The surface that this binder covers on SsrA-binding protein is built around beta strands, with loops and helices at its borders. It presents exposed backbone, a few hydrophobic side chains and many charged ones, most of them lysines and arginines. The binder is a helical miniprotein of 92 residues. Nothing here has been measured: structures and effects on binding alike are computed.

Target sequence: MTGQEEVELVARNPTAGRDFYILETVEAGLVLQGAEVKSIRAHRVHLRDSFARMDGPGITLYNLEISPYAQAGSFAPEPKRPRRLLLHKAQIARLTAQVSQLGMTLIPTKLYFKRGYAKIELGVAKGKKTFDKRETIRRREADREMARALKSRGHASR

Starting binder: DIETALEVLEDFVRDRDIGALEDFFDRFAEKHGGSDDPRVRAIRVLFFLVLLAEIFGESVERVREALRELARVLRDDPRLRRRAERLLREYQ

The two are predicted to dock like this:
Amino acid sequence: MTGQEEVELVARNPTAGRDFYILETVEAGLVLQGAEVKSIRAHRVHLRDSFARMDGPGITLYNLEISPYAQAGSFAPEPKRPRRLLLHKAQIARLTAQVSQLGMTLIPTKLYFKRGYAKIELGVAKGKKTFDKRETIRRREADREMARALKSRGHASR
Amino acid sequence: DIETALEVLEDFVRDRDIGALEDFFDRFAEKHGGSDDPRVRAIRVLFFLVLLAEIFGESVERVREALRELARVLRDDPRLRRRAERLLREYQ
């Protein structure tokens, strides 16, 4: 069993691939409070509508919902509290550049345990929602037709 | 699968079927989104930038840069490299 990593999938983001073009993914650590770990192992977690953002030198995950475990009582953490992600400095720099370039965003795709630690698969993504995707496509086609016509007229012009 | 990716893009230049392009990208990115293989990454970046150019009106020059990078990482396979170079000349 040399070199094999054990991964325990806990949750997928059900809308990530549907709503986003995902260029690439990167693994991040997820900073949790002790009671939250128990909730996640019971699959009391929801990734829908969550996103990550650069917050100063780091990256914070927003709208991750971890439902309280019943025995936590009044000391249970806020279910949707912002949570810091753990990444290397070089990874943060690269993600910062990608996000500011081309209007991309950071979307969690999966939550899992790896070697006993909670991990988030973080996707660098562009939203598929468009205000007028069909019109943009039509403009692109029209631009190509005009370019081809101008080349043909350039040869044929006296 | 590099050759399949090139075929999809060659077909797109010819038929401009954006749906087929999107479908391929989504499957490829799902399977290979975390891959460190330079050739796989070059393909992933290329298709992503083609989609941005075609759907969102982003720069075609970024697509040309991605095609040059694909040709560079395919340097050890001259047949595939020349197909990428032809796409670079043909893509508008």

At the start, binder helices 2 and 3 lie against the target strand running from Y21 to T25, and helix 3 also reaches target K126, R140 and R144. Each round makes substitutions in the best binder so far, called the parent, and is judged against it.

Round 1 combines E58R and Y91L, and the mutant looks like a large step backward in predicted binding. Both are loop positions: binder E58 has no lasting contact with the target, and Y91 only grazes target R140. The variant cannot be placed on the target with confidence. Turning an acid into a base may be costly against so positive a surface, but the sparse contacts do not explain the loss. The starting design remains the parent.

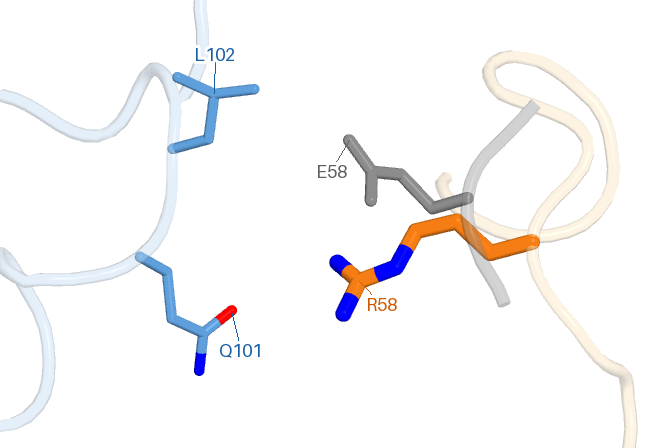
Binder substitution E58R is shown with the old side chain in gray, the new one in orange, and target residues Q101 and L102 in blue. The close-ups each come from a single predicted structure, whose polar contacts are dashed; the text goes by what most predictions agree on, which may be fewer bonds.

Should L52G and A53P be made, as in round 2, recognition of the target is predicted to deteriorate sharply. In helix 3, binder L52 rests against target K126, while A53 just brushes target R140. No reliable binding mode emerges afterward. Glycine removes the packing side chain, and both glycine and proline tend to destabilize helices, so the damage may extend to helix 3 itself. Neither is kept.

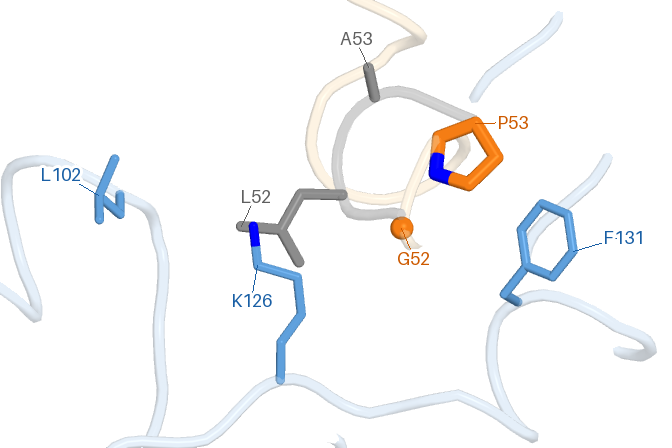
Binder substitutions L52G and A53P are shown with target L102, K126 and F131.

In round 3 the binder is changed by G34R and F56M, with no net effect on predicted binding. Loop residue G34 gives up a backbone hydrogen bond to target T25, and the arginine instead hydrogen-bonds to target Y112 and pairs with target E121. In helix 3, methionine preserves the packing of F56 against target Y21 and K126 and adds K128 and F131. Elsewhere, binder E58 gains a salt bridge to target K126 and binder Y91 a hydrogen bond to target R140, while binder D26 loses its bridge to target K128. Gains and losses may cancel, and the parent stands.

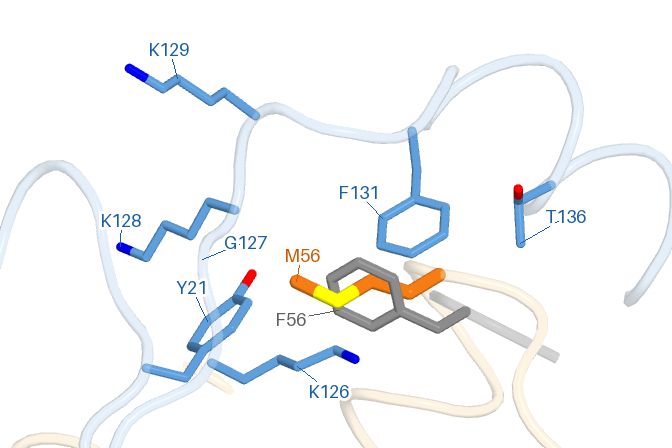
Binder substitution F56M appears among target residues including Y21, K126, K128 and F131.

With G33Y included in round 4, the binder is expected to track the parent closely. This loop glycine bonds backbone to backbone with target T25, whereas tyrosine leans on target I22. Binder G34 also loses its bond to T25, binder R44 its salt bridge to target E24, and binder I55 its packing with target K133. The new hydrophobic contact perhaps compensates, but the tyrosine is not adopted.

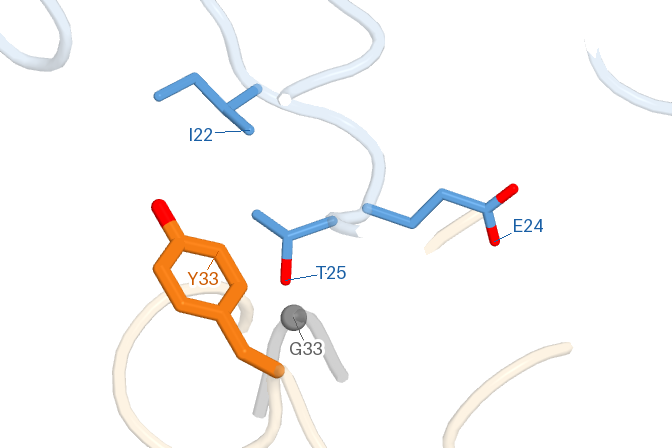
Binder substitution G33Y is drawn with target I22, E24 and T25.

For round 5, our model suggests that F25Q with E65R enhances recognition of the target. In helix 2, binder F25 packs against target Y21 and I22; glutamine hydrogen-bonds to the backbone of I22 instead. An exposed strand backbone has polar groups that an amide can satisfy and a phenyl ring cannot. Binder F48 now reaches I22 as well, and binder Y91 bonds to target R140. Position 65, in helix 4, has no stable contact before or after, which makes F25Q the likelier cause, though it is not tested alone. Both substitutions enter the parent.

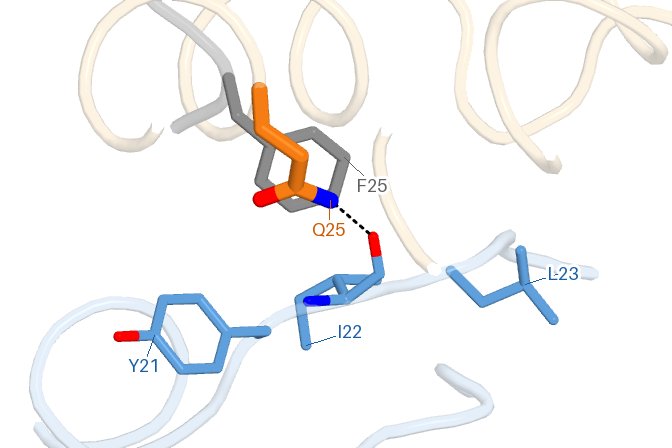
Binder substitution F25Q is shown with target Y21, I22 and L23.

Round 6 brings A29I, and in the prediction this mutant looks like an improvement. Both side chains pack from helix 2 against target I22, but the larger isoleucine presumably covers it more fully. Next door, binder E30 gains salt bridges to target R12 and K110, and binder F56 picks up target K128 as binder D26 loses its bridge to that lysine. Here the gain belongs to a single substitution, which is carried forward.

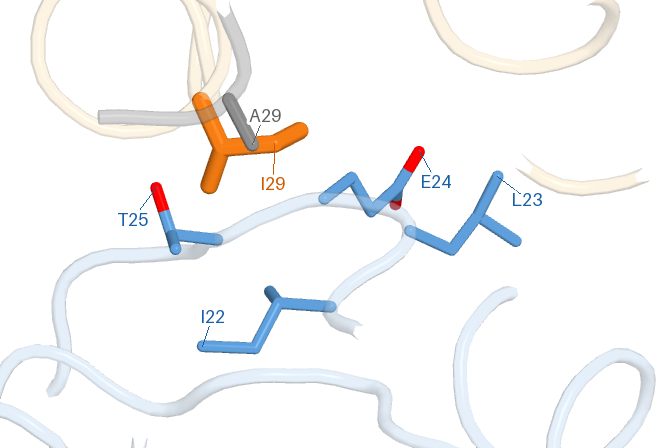
Binder substitution A29I appears with target I22, L23, E24 and T25.

Should E22H, L49Y and R62K be made together, as in round 7, modelled recognition falls steeply. Binder E22, in helix 2, packs and hydrogen-bonds with target Y21 and forms a salt bridge with target K133. Binder L49 in helix 3 skims target L102, and R62 in helix 4 lies against it. The variant finds no dependable placement. Loss of the acid is a plausible cause, though the three effects cannot be separated, and all three substitutions are dropped.

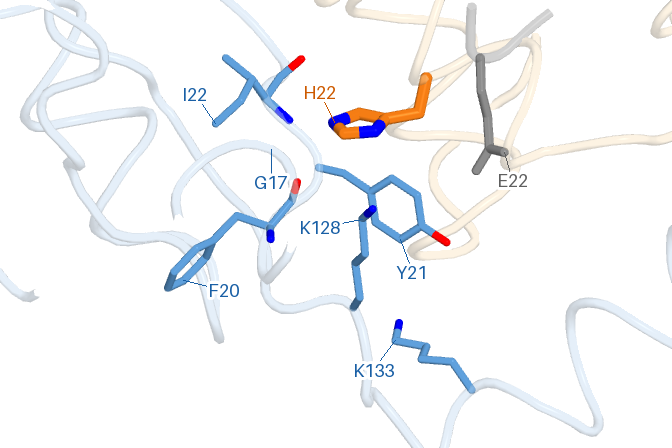
Binder substitution E22H is drawn with target residues including Y21, I22, K128 and K133.

In round 8 the binder is changed by F48V and F56N, both in helix 3. What follows for predicted binding is severe impairment. The ring of binder F48 spans target Y21, I22, L23, M104 and K126, whereas valine reaches only L23. Asparagine 56 trades packing against target Y21, K126 and K128 for a hydrogen bond to the G127 backbone and contact with K129. Binder I29 gains target L23 and binder E58 pairs with target K126, but the bridges from binder E30 to target R12 and binder R41 to target E24 break. Uncovering the hydrophobic patch seems the likeliest cost, and the parent is retained.

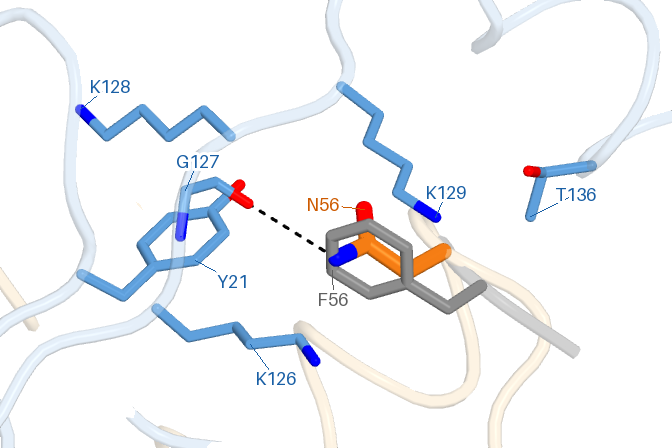
Binder substitution F56N is shown with target residues including Y21, K126, G127 and K129.

As long as R41N is included, the binder of round 9 is expected to underperform the parent. Binder R41, in helix 3, forms a salt bridge with target E24 while sitting near the like charge of target R94. The shorter, neutral asparagine hardly reaches E24. In this parent, the bridge apparently outweighs any relief from repulsion, so arginine stays.

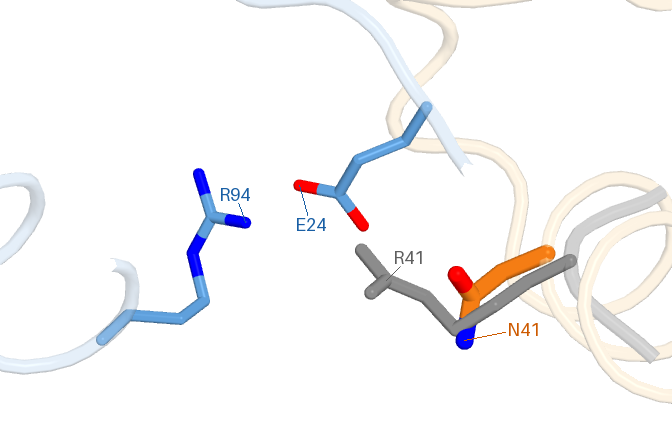
Binder substitution R41N appears with target E24 and R94.

In round 10, our model suggests that Q25H leaves recognition about the same. Histidine hydrogen-bonds from helix 2 to the backbone of target I22, just as glutamine does, so either polar side chain seems able to do this job. The parent keeps glutamine.

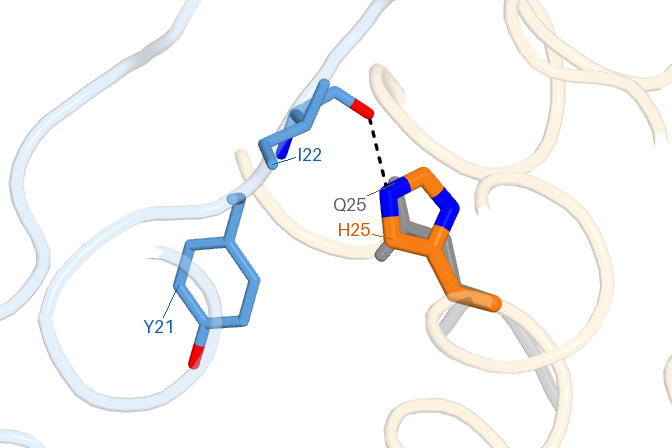
Binder substitution Q25H is drawn with target Y21 and I22.

Round 11 tries L52W and, frankly, the computed result looks like a major step backward. Leucine packs from helix 3 against target K126; with tryptophan, no trustworthy complex emerges. The bulky indole probably does not fit. Together with round 2, where glycine comes with a proline, this hints that a medium-sized side chain suits the position. Leucine remains.

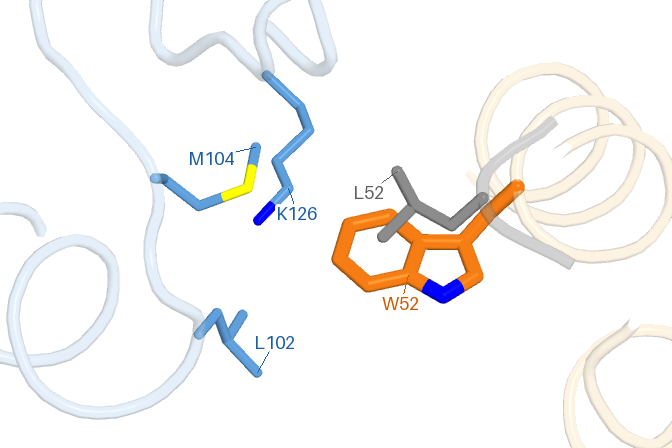
Binder substitution L52W is shown with target L102, M104 and K126.

Should E22Q be made, as in round 12, recognition is predicted to deteriorate greatly. Glutamine keeps this helix 2 position's hydrogen bond and packing with target Y21 but loses the salt bridge to target K133. Binder E30 also parts from target K110. Because glutamine is nearly the same shape as glutamate, the comparison points to charge, a reading that also fits round 7. Glutamate is retained.

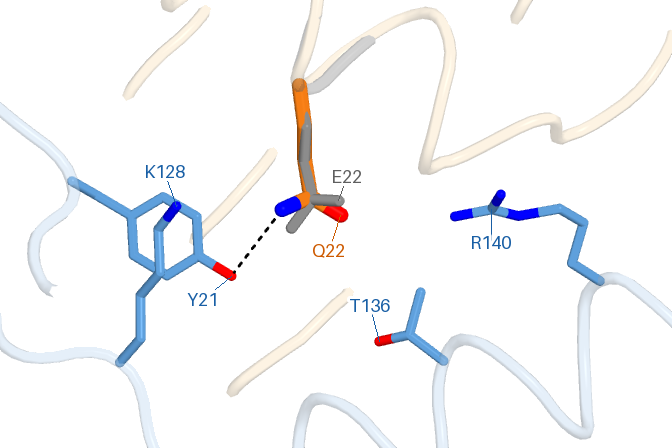
Binder substitution E22Q is shown with target Y21, K128, T136 and R140, the old binder overlaid on the new pose.

In round 13 the binder is changed by E54L, F56R and V60I, and modelled binding is heavily impaired. In helix 3, binder E54 pairs with target R140 and R144, and binder F56 lies against target Y21, K126 and K128. Binder V60, in helix 4, has only a glancing contact with R140. The variant's position is too uncertain to assign new contacts. Removing an acid and adding a base among positive residues is plausibly unfavorable, but no single substitution can be blamed. None is kept.

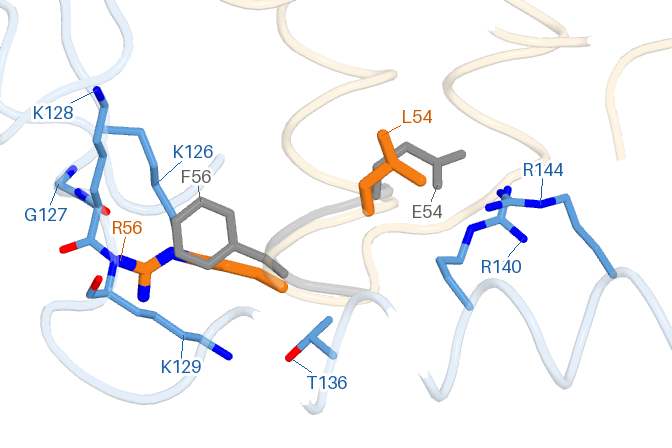
Binder substitutions E54L and F56R appear with target residues including K126, K128, R140 and R144, the variant overlaid on the parent's pose.

With R44K and E54W included in round 14, the binder is expected to fall far short of the parent. Binder R44, in helix 3, hydrogen-bonds to the backbone of target L23 while packing and pairing with target E24. Lysine keeps the charge but lacks the broad guanidinium group that can serve both partners, and tryptophan cannot replace the salt bridges of binder E54 to target R140 and R144. Either change could explain why no convincing arrangement is found, and both are discarded.

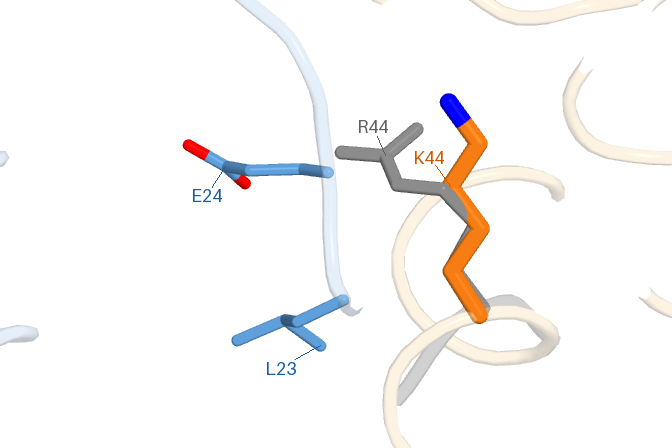
Binder substitution R44K is drawn with target L23 and E24, the variant overlaid on the parent's pose.

For round 15, our model suggests that Q25H, F56N and V60R together enhance recognition. Histidine 25 maintains the bond to the backbone of target I22. Asparagine 56 exchanges aromatic packing against target Y21, K126 and K128 for hydrogen bonds to the backbone of G127 and K129, and also rests against K129. Position 60 loses its faint touch on target R140 and finds no steady partner. The binder shifts, its E58 pairing with target K126 and its R41 leaving target E24.

All three substitutions enter the parent. Q25H is neutral alone, but the contributions within this combination are unresolved. Since F56N is accommodated here, F48V becomes the stronger suspect for the loss in round 8.

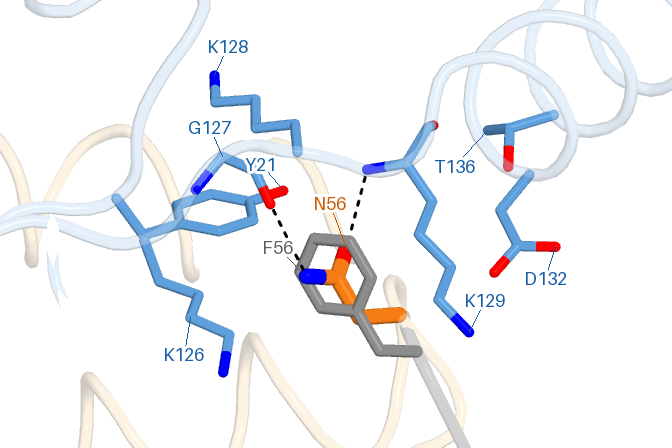
Binder substitution F56N appears with target residues including K126, G127, K128, K129 and D132.

Round 16 pairs R44Y with V45A, and the mutant looks like a serious setback for predicted binding. In the parent's helix 3, both residues pack against target L23, and R44 also holds the L23 backbone and the charge of target E24. The variant has no well-defined placement. Tyrosine cannot form the salt bridge and alanine offers less packing surface, so both may contribute. The parent is unchanged.

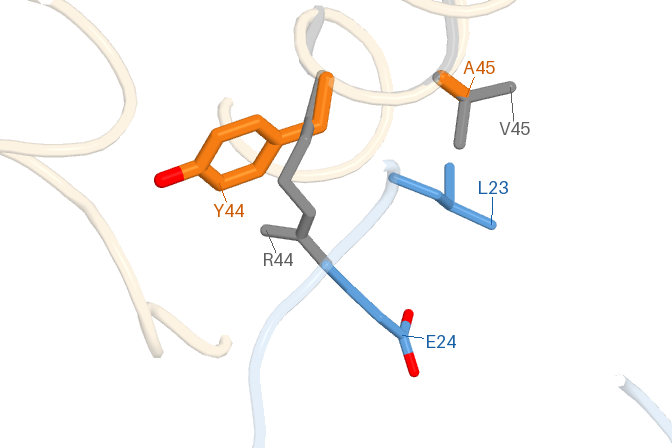
Binder substitutions R44Y and V45A are shown with target L23 and E24, the variant overlaid on the parent's pose.

Should G34S and I55R be made, as in round 17, recognition is predicted to improve. In the loop, serine keeps glycine's backbone hydrogen bond to target T25. In helix 3, arginine preserves isoleucine's packing against target Y21 and extends to target D132, although it approaches the like charge of target R139. The binder shifts again. A long side chain that covers a ring and reaches an acidic residue may suit this spot, but its effect is not separated from that of the serine. Both are carried forward.

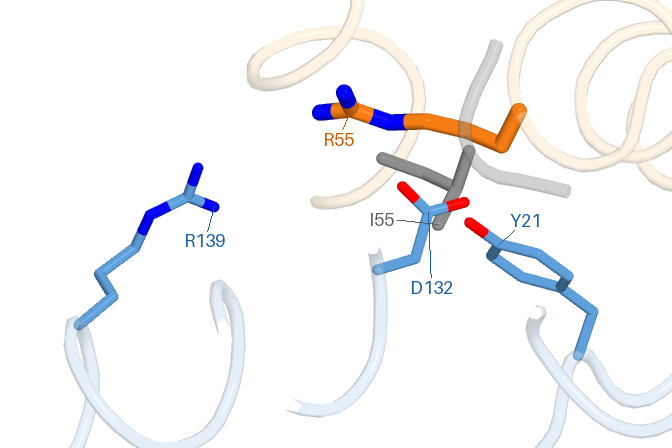
Binder substitution I55R is drawn with target Y21, D132 and R139.

The design from round 17 is the best overall, predicted to be far better than the start and modelled with a confident interface. It carries F25H, A29I, G34S, I55R, F56N, V60R and E65R.

Final binder: DIETALEVLEDFVRDRDIGALEDFHDRFIEKHGSSDDPRVRAIRVLFFLVLLAERNGESRERVRRALRELARVLRDDPRLRRRAERLLREYQ

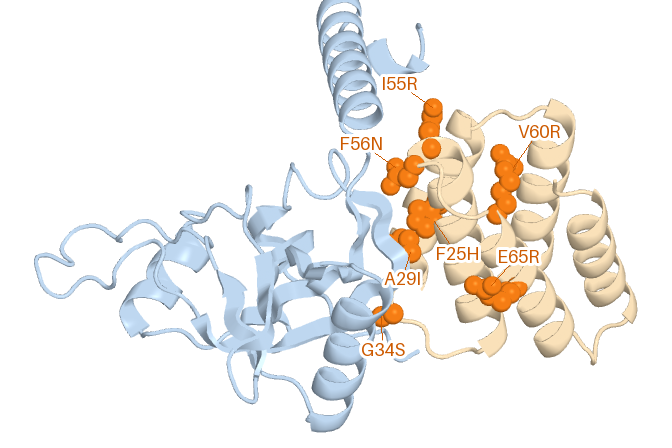
The whole final complex is shown with the target in pale blue, the binder in pale orange, and side chains that differ from the start as orange spheres.

What the predictions favor against this target is, first, a well-fitted hydrophobic center. An aromatic ring at binder position 48 covers target Y21, I22, L23, M104 and K126. Isoleucine at 29 does better than alanine against target I22, and binder V45, L51 and L52 complete the packing.

Around that center, they favor polar groups that meet exposed target backbone: glutamine or histidine at binder position 25 for I22, arginine at 44 for L23 and the neighboring E24 side chain, and asparagine at 56 for G127 and K129. The binder loop at 33 and 34 bonds to target T25 but tolerates alternatives. Charge is best matched locally. Binder position 22 strongly prefers glutamate to glutamine, even though its bridge to target K133 is absent from the final model, and binder acids E30, D36 and E58 pair with target bases. Arginine is favored over asparagine at binder position 41, near target E24, and is accommodated at 55, near target D132.

The predictions argue against neutralizing binder E22 or enlarging L52 to tryptophan. With less certainty, because those substitutions come in combinations, they also discourage shrinking F48, replacing R44 or E54, reversing the charge of E58, and putting glycine or proline into helix 3.